# Designing a three-helix surface for a mycobacterial acyltransferase

The target is an acyltransferase from Mycobacteriales, an enzyme of the class that moves acyl groups from one molecule to another; the chain used may be a single domain of it.

Target sequence: MGQRVDGVVSDIERESTMGLLLKVLPLTRVIDIVNQQRYMKLCLGILKRSNVSVQGSPLWIAPSVYWDAKSPGIIEVQDQCVISEQVVFLTHDFSLDRYAKQHNLLEDSSFELVKESPVVISRYAFIGIRAVVLPGVTVGEGSIVGAGSVVTKDVPPGTVVAGNPAREVSTVSDYWDRRNGSFARKQKRK

The binder is a 65-residue helical miniprotein.

Starting binder sequence: DLDDLLDLFDDEDDRDFVRFLHDVFDDEDSTEDDLIEAFYFFLIYYAFNDDPDKIIDAFFELAER

The two are predicted to dock like this:
């Protein structure tokens, strides 16, 4: 049980089976090696039965994605999106609690200051390996989040963002015009 | 109902496996480690099973409590 527990009440002693399965979702990689279609069906089945809202058919969601999903529907992933390895979705922010506690700004020590805000990954979005998406962010339709980026604000549709903090580097349309020729046209492997 | 679920399977190995999952998920004494172990066996069985749609449906029916 390794989720946020700093003053936020949690039931460390017992979780639903689906909550447990979400935490050990990386074990499903054994299926991914053998049969990606079976892997995706199982992955989406677990996500749909958890606090993650799945709309349509995401194209690919890596087994290693971290889901900070403690409230129903707090993270939504939509049709045809791709979520790469080791992406982190965060929906909680406890950071200002430390300032509030240091300065005695809360009713007493039994209170804490926490932000909880939803994350949405829109249709056709591509989230690069090891990207981190912060609470309250919508990644817009058809956008591209570069590998290793920290997304602190909404990404407009059709936008390429990268960096920490992530900033717009171009539109996806402009990126296509400049770079599509360096991509191979391959048939999807099984 | 376990009996109704088992009736969906003609293959005796499939019925035995579904019964195994039921016995683990329904047992009050099952630990988190027992559940994770059953899940791991399910992953292997599902990956190579000839009728994966029935097996995955049974898995979710048994695991949702």
């Amino acid at each position: 049980m390794g989720q946020r527990v700093d003053g936020v009440v949690s039931d460390i002693e017992r979780e639903s089976t689906m909550g447990l399965l979400l935490k050990v979702l990386p074990l499903t990689r054994v299926i991914d090696i053998v049969n990606q279609q079976r892997y995706m069906k199982l992955c989406l089945g677990i996500l749909k039965r958890s606090n993650v809202s799945v709309q349509g058919s995401p194209l690919w969601i890596a087994p290693s994605v971290y889901w900070d999903a403690k409230s129903p529907g707090i993270i939504e992933v939509q049709d045809q999106c791709v979520i790469s390895e080791q992406v982190v979705f965060l929906t909680h922010d406890f950071s200002l609690d430390r300032y509030a506690k240091q300065h005695n700004l809360l009713e007493d020590s039994s209170f804490e200051l926490v932000k909880e805000s939803p994350v949405v990954i829109s249709r056709y979005a591509f989230i690069g390996i090891r990207a981190v998406v912060l609470p309250g962010v919508t990644v817009g339709e058809g956008s591209i989040v570069g590998a290793g980026s920290v997304v602190t604000k909404d990404v407009p549709p059709g936008t390429v963002v990268a960096g920490n903090p992530a900033r717009e580097v171009s539109t996806v349309s402009d990126y296509w015009d400049r770079r599509n020729g360096s991509f191979a046209r391959k048939q999807k492997r099984k | 109902d376990l009996d109704d679920l088992l009736d969906l399977f003609d293959d005796e190995d499939d019925r035995d496996f579904v019964r195994f999952l039921h016995d683990v998920f329904d047992d009050e004494d099952s630990t988190e480690d027992d559940l994770i172990e059953a899940f791991y066996f399910f992953l292997i069985y599902y990956a190579f099973n000839d009728d994966p749609d029935k097996i995955i449906d049974a898995f979710f029916e048994l695991a949702e409590r």

The site is mostly helical. Target residues Met18, Leu20, Leu21, Val24, Leu27, Leu42 and Ile46 make it largely nonpolar, Ile33 and Val34 add a loop, and Arg38, Lys41 and Arg49 bring positive charge. Binder helix 3 supplies most of the contacts and helix 4 the rest. Structures and outcomes alike were computed, never measured, so whether any of these designs binds is unknown.

Each mutant below carried several mutations and was compared with the parent sequence, meaning the best design up to that point.

## 1. Glu32Asp, Asn49Thr and Pro52Ala

With Glu32Asp, Asn49Thr and Pro52Ala in place, predicted binding was stronger than for the starting design, and all three were carried forward. On helix 3, Asp32 kept its predecessor's contact with the target's Leu20. In the following loop, Thr49 kept the backbone hydrogen bond to the target's Arg38, and at the start of helix 4, Ala52 still rested against that same arginine. With every contact preserved, the modelled interface does not explain the gain.

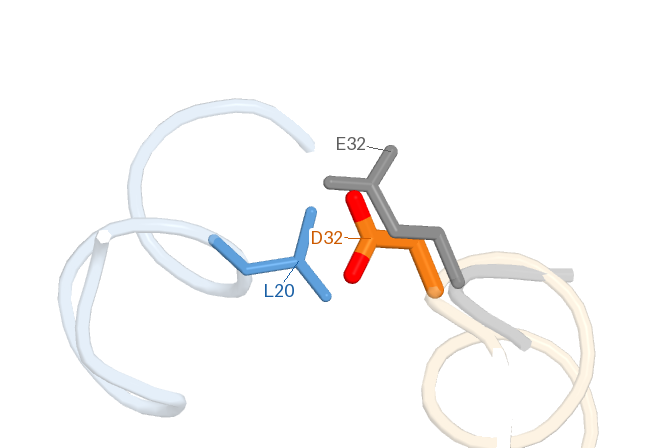
Glu32Asp at the target's Leu20, with the old side chain in gray, the new one in orange and the target residue in blue. Here and below, any dashes link polar atoms that lie close in one sampled model; the discussion ignores those that don't recur across predictions.

## 2. Asp1Gly, Ala52Glu and Ile56Met

The mutant with Asp1Gly, Ala52Glu and Ile56Met was scored as detrimental to predicted binding, and the parent sequence stayed as it was. Residue 1, in a terminal loop, had no steady contact before or after. On helix 4, Glu52 still packed on the target's Arg38 and added salt bridges to Arg38 and Lys41, while Met56 kept Ile56's contacts with Lys41 and Leu42. Binder Glu64 also gained a contact with the target's Met18. The contacts improved on paper, so they do not account for the loss.

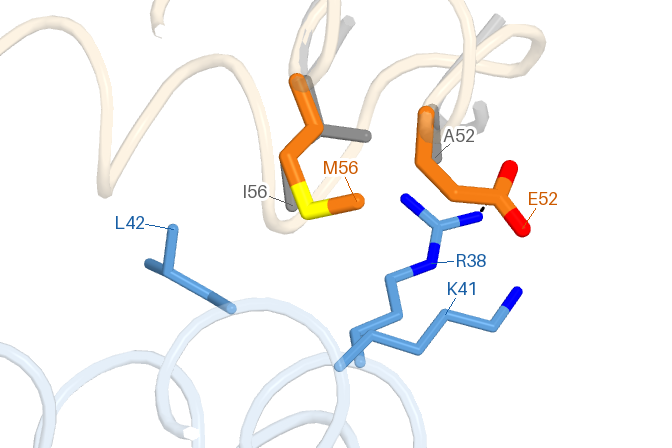
Ala52Glu and Ile56Met beside the target's Arg38, Lys41 and Leu42.

## 3. Phe39Asp, Leu43Glu and Phe60Met

What Phe39Asp, Leu43Glu and Phe60Met did to predicted binding was weaken it severely, so none was kept. In the parent sequence, Phe39 on helix 3 packed on the target's Leu21, Val24, Leu27, Thr28 and Ile46. Leu43, also on helix 3, covered Leu27, Thr28, Val30 and Ile31, and Phe60 on helix 4 covered Met18, Leu42, Gly45, Ile46 and Arg49. The model could not place the mutant reliably. A likely reason is that two acidic side chains were put against a nonpolar surface, though the part played by Met60 cannot be separated out.

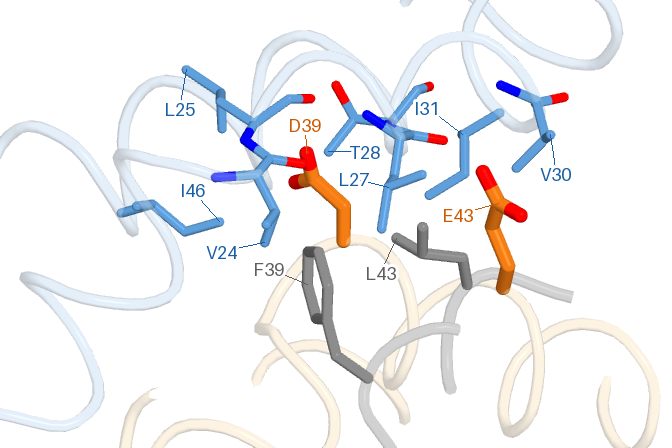
Phe39Asp and Leu43Glu laid onto the parent's pose, near the target's Val24, Leu27, Thr28, Ile31 and Ile46.

## 4. Tyr46Trp, Thr49Glu and Phe60Arg

Checked in silico, the mutant with Tyr46Trp, Thr49Glu and Phe60Arg looked like a major downgrade in predicted binding, and it was set aside. Tyr46, on helix 3, had packed on the target's Ile31, Arg38 and Leu42, and its side chain had hydrogen-bonded to the backbone of Arg38. Thr49 had offered its own backbone to Arg38, and Phe60 had filled the nonpolar area by Met18 and Ile46. No dependable arrangement was predicted for the mutant. Arg60 probably suited its site badly, being a positive charge near nonpolar residues and the target's own Arg49.

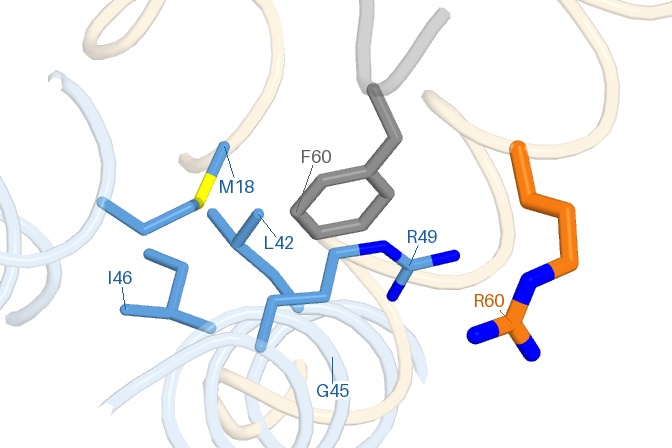
Phe60Arg laid onto the parent's pose, near the target's Met18, Leu42, Gly45, Ile46 and Arg49.

## 5. Ile36Val, Phe48Lys and Ile56Leu

Under Ile36Val, Phe48Lys and Ile56Leu, the predicted affinity moved upward, and the three joined the parent sequence. Val36, on helix 3, kept the contacts with the target's Leu20 and Val24, and Leu56, on helix 4, kept those with Lys41 and Leu42. At the end of helix 3, Phe48 had packed on the target's Val34, whereas Lys48 made only marginal contact with Arg38. Nearby, binder Phe39 gained Leu42 but lost Thr28, Tyr40 gained Ile31, Ala47 gained Ile33, and Tyr46 gave up Ile31 and Leu42. These mixed shifts do not show which mutation helped.

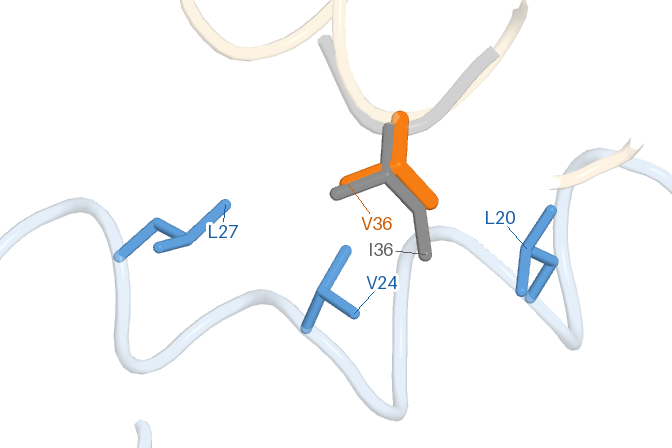
Ile36Val near the target's Leu20, Val24 and Leu27.

## 6. Phe42Asn, Ala52Asn and Glu64Ala

With Phe42Asn, Ala52Asn and Glu64Ala in place, predicted binding was far weaker than for the parent sequence, which remained unchanged. Phe42, on helix 3, had packed on the target's Leu42; on helix 4, Ala52 had rested on Arg38 and Glu64 had formed a salt bridge with Arg49. The mutant's position on the target could not be predicted with confidence. The loss of an aromatic contact and of a charge pair may both have contributed.

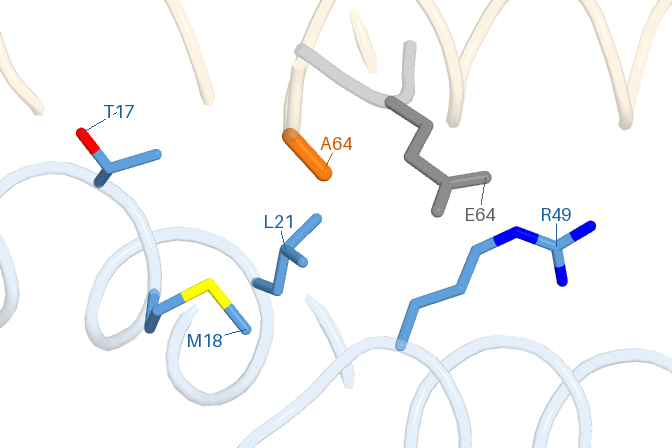
Glu64Ala near the target's Thr17, Met18, Leu21 and Arg49.

## 7. Phe39Trp, Ala47Lys and Glu64Asp

The mutant with Phe39Trp, Ala47Lys and Glu64Asp was scored as strongly detrimental to predicted binding, and the parent sequence was retained. Trp39 kept Phe39's contacts with the target's Leu21, Val24 and Leu42, added Leu25 and Ile46, and hydrogen-bonded to the backbone of Val24. Asp64 kept the salt bridge to Arg49 and touched Met18. Near the end of helix 3, Lys47 kept its backbone bond to Arg38 and its side chain reached the backbone of Ile31, but Ala47's packing on Ile33 and Val34 was gone. Binder Val36 also lost Val24. Trading a small nonpolar side chain for a charged one at position 47 is a plausible contributor, not a proven one.

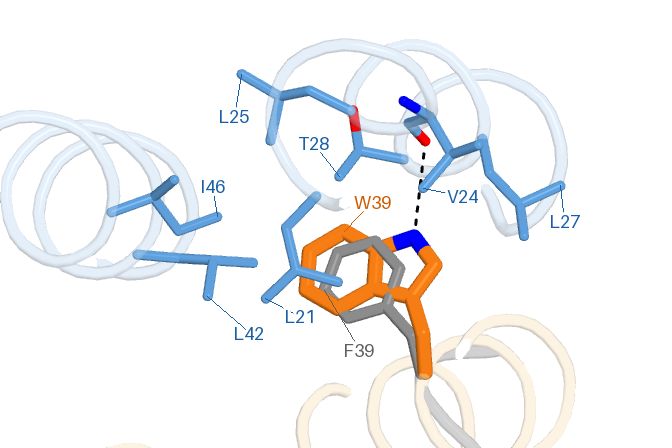
Phe39Trp among the target's Leu21, Val24, Leu25, Leu42 and Ile46.

## 8. Leu43Asn, Leu56Val and Phe59Glu

What Leu43Asn, Leu56Val and Phe59Glu did to predicted binding was weaken it greatly, and they were not carried forward. Leu43, on helix 3, had packed on the target's Leu27, Thr28 and Ile31; on helix 4, Leu56 had covered Lys41 and Leu42, and Phe59 had covered Leu21. The mutant had no trustworthy predicted pose. Polar Asn43 and charged Glu59 were probably poor matches for their nonpolar neighbours.

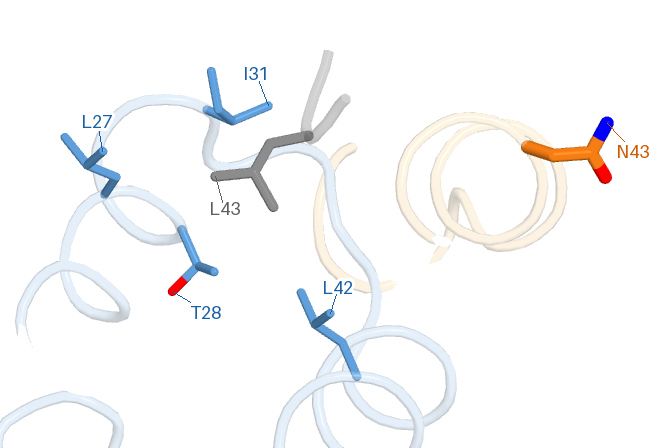
Leu43Asn laid onto the parent's pose, near the target's Leu27, Thr28, Ile31 and Leu42.

## 9. Phe42Asn, Lys48Val and Phe59Leu

Checked in silico, the mutant with Phe42Asn, Lys48Val and Phe59Leu looked like a steep downgrade in predicted binding, leaving the parent sequence in place. Phe42 had packed on the target's Leu42 and Phe59 on its Leu21, while Lys48 had made only slight contact with Arg38. Again the model settled on no reliable pose. Asn42 put a polar group where an aromatic ring had met a leucine, which may have contributed, as it may have in the earlier mutant that carried it.

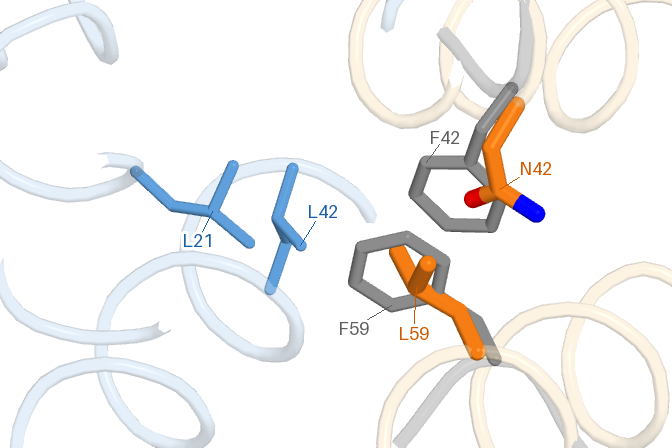
Phe42Asn and Phe59Leu laid onto the parent's pose, near the target's Leu21 and Leu42.

## 10. Phe59Val, Phe60Gln and Glu64Phe

Under Phe59Val, Phe60Gln and Glu64Phe, all on helix 4, the predicted affinity moved sharply downward, and the parent sequence stood. Phe59 had packed on the target's Leu21, Phe60 on Met18, Gly45, Ile46 and Arg49, and Glu64 had paired its charge with Arg49. The mutant could not be docked convincingly in the model. It gave up two aromatic rings and one salt bridge, any of which could have mattered.

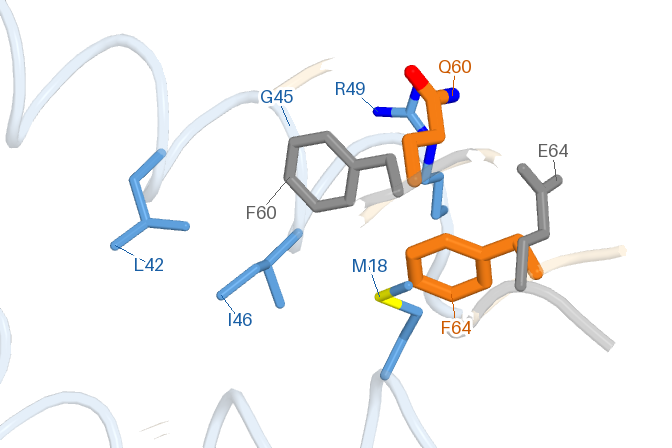
Phe60Gln and Glu64Phe laid onto the parent's pose, near the target's Met18, Ile46 and Arg49.

## 11. Phe25Tyr, Leu35Ala and Leu56Met

With Phe25Tyr, Leu35Ala and Leu56Met in place, binding was predicted to be weaker than for the parent sequence, so the mutations were dropped. On helix 2, Phe25 had packed on the target's Thr17, and Tyr25 scarcely met it. On helix 3, Leu35 had packed on Leu20, and Ala35 scarcely reached it. Met56 retained Lys41 and Leu42. The smaller side chain at position 35 offers less nonpolar surface, a reasonable partial explanation.

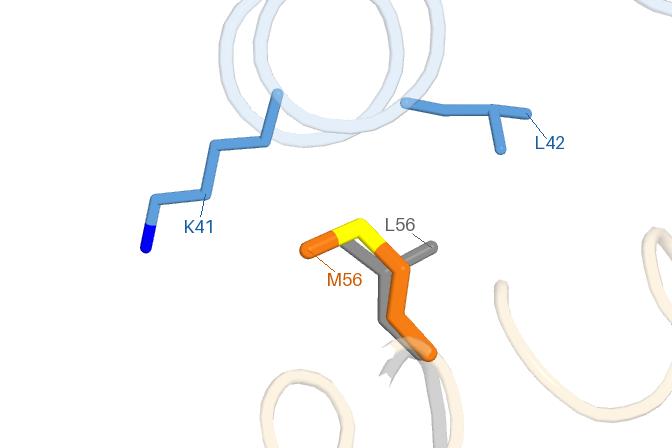
Leu56Met beside the target's Lys41 and Leu42.

## 12. Phe42Trp, Tyr46Trp and Phe59Val

The mutant with Phe42Trp, Tyr46Trp and Phe59Val was scored as heavily detrimental to predicted binding, and the parent sequence was kept. Trp42 still packed on the target's Leu42. Trp46 kept the backbone hydrogen bond to Arg38 and gained Leu42, but lost the side-chain bond to Arg38's backbone. Val59 lost Leu21 altogether. Elsewhere, binder Phe60 gained Leu42, Ala63 gained Thr17, and Ala52 lost Arg38. The smaller Val59 and the missing side-chain bond at 46 are both candidate causes.

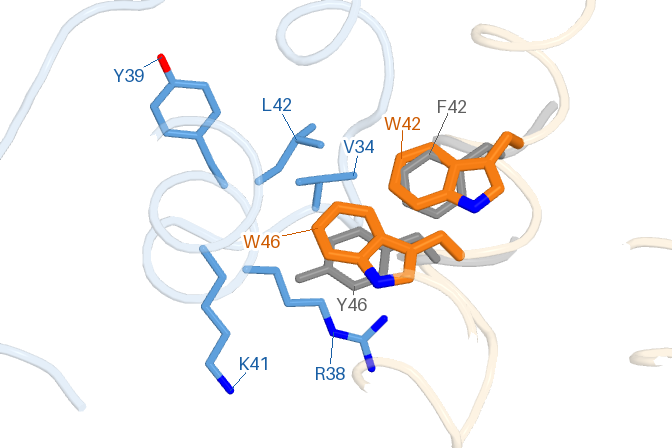
Phe42Trp and Tyr46Trp near the target's Val34, Arg38, Lys41 and Leu42.

## 13. Phe39Trp, Tyr46Phe and Leu56Tyr

What Phe39Trp, Tyr46Phe and Leu56Tyr did to predicted binding was weaken it by a wide margin, and none was adopted. Phe39 had packed on the target's Leu21, Val24 and Leu42, Tyr46 had bonded to the backbone of Arg38 through its side chain, and Leu56 had lain on Lys41 and Leu42. The mutant's pose was too uncertain to read. Phe46 lacks the tyrosine hydroxyl and so cannot make that side-chain hydrogen bond, which may be part of the cause.

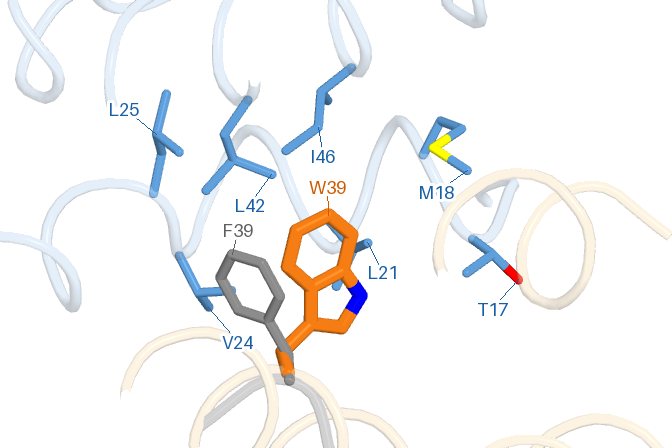
Phe39Trp laid onto the parent's pose, near the target's Leu21, Val24, Leu25, Leu42 and Ile46.

## 14. Asp16Asn, His22Asn and Asp27Asn

Checked in silico, the mutant with Asp16Asn, His22Asn and Asp27Asn looked like an upgrade in predicted binding, and all three entered the parent sequence. Residues 16 and 22 lie on helix 2 and residue 27 in the loop after it. None had a steady contact with the target before or after. The mutations removed two negative charges from the binder, but the contacts give no reason for the gain.

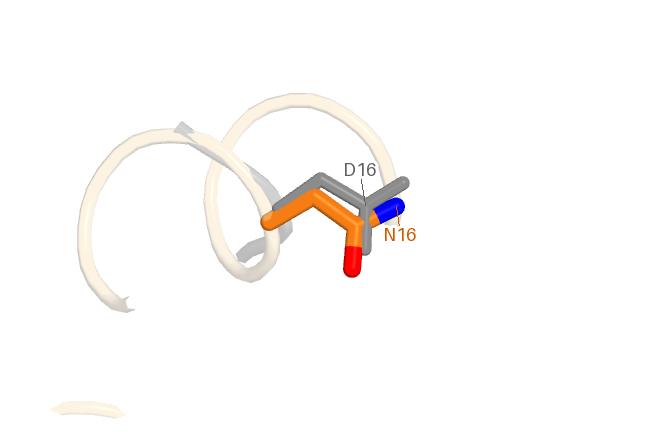
Asp16Asn on binder helix 2, with no target residue close enough to be drawn.

## 15. Ser30Asp, Ala47Tyr and Asp53Tyr

Under Ser30Asp, Ala47Tyr and Asp53Tyr, the predicted affinity moved far downward, and the parent sequence was left alone. Residue 30, in a loop, touched nothing steadily in either version. Tyr47 kept the backbone bond to the target's Arg38 but exchanged Ile33 and Val34 for Ile31 and Asn35, and binder Tyr40 and Ile44 both lost Ile31. On helix 4, Tyr53 packed on Lys41 without Asp53's salt bridge. The bulk of Tyr47 and the lost charge pair at 53 may each have cost something.

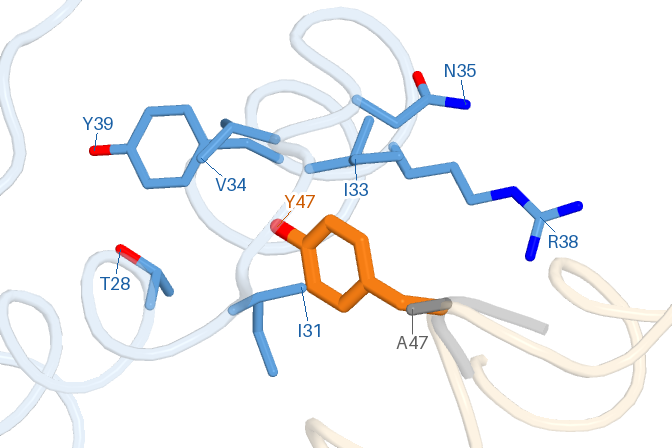
Ala47Tyr near the target's Ile31, Ile33, Val34, Asn35 and Arg38.

## 16. Asn16Asp, Ala47Pro and Arg65Gln

With Asn16Asp, Ala47Pro and Arg65Gln in place, predicted binding was weaker than for the parent sequence, and the mutations were rejected. Residues 16 and 65, the latter in the terminal loop, lacked steady contacts throughout. Pro47 kept Ala47's packing on the target's Ile33 and Val34 and its backbone bond to Arg38, but binder Ile44 lost Ile31. Proline generally fits poorly within a helix, which may have contributed.

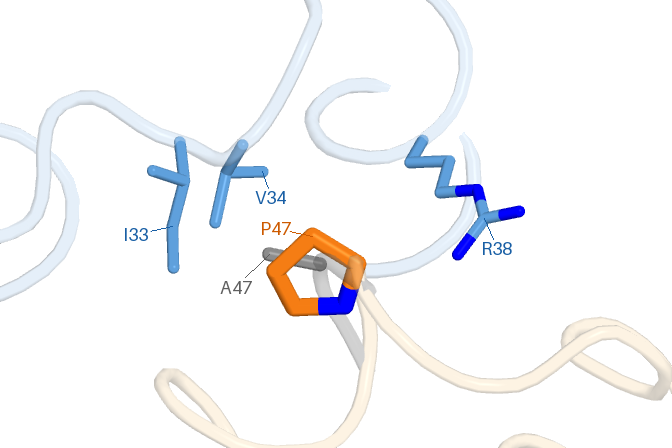
Ala47Pro near the target's Ile33, Val34 and Arg38.

## The best design

The best design was therefore the parent sequence left by the asparagine mutant, with Asp16Asn, His22Asn, Asp27Asn, Glu32Asp, Ile36Val, Phe48Lys, Asn49Thr, Pro52Ala and Ile56Leu relative to the start. Its binding was predicted to be far stronger than the starting design's, with a confidently modelled interface.

Final binder sequence: DLDDLLDLFDDEDDRNFVRFLNDVFDNEDSTDDDLVEAFYFFLIYYAKTDDADKILDAFFELAER

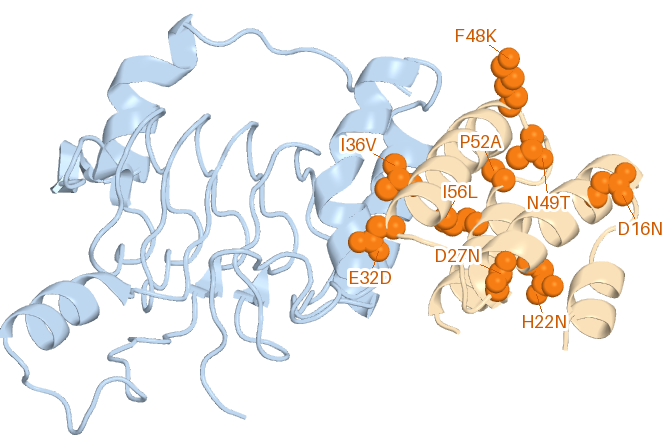
The whole final complex, with the target in pale blue, the binder in pale orange and the side chains that differ from the start as orange spheres.

## What this target wants from a binder

The predictions favor a nonpolar face on helix 3: Leu35 and Val36 against the target's Leu20, Phe39 against Leu21 and Val24, Phe42 against Leu42, and Leu43 against Leu27, Thr28 and Ile31. Helix 4 continues it with Leu56, Phe59 and Phe60. Acidic or polar replacements in this face appeared only in mutants that fared far worse, though always in company. Larger aromatics are no safe upgrade, since both mutants with Trp39 also fell far behind.

Around that face, the predictions favor keeping Tyr46, whose side chain and backbone both bond to the target's Arg38, a small Ala47, and acidic residues at 53 and 64 to pair with Lys41 and Arg49. All three replacements of Ala47 came in weaker mutants, none of them tested alone. Position 48 tolerated losing its aromatic ring. Extra salt bridges did not guarantee a gain, as Glu52 showed, and the asparagines at 16, 22 and 27 suggest that residues away from the interface can matter for reasons the contacts do not reveal.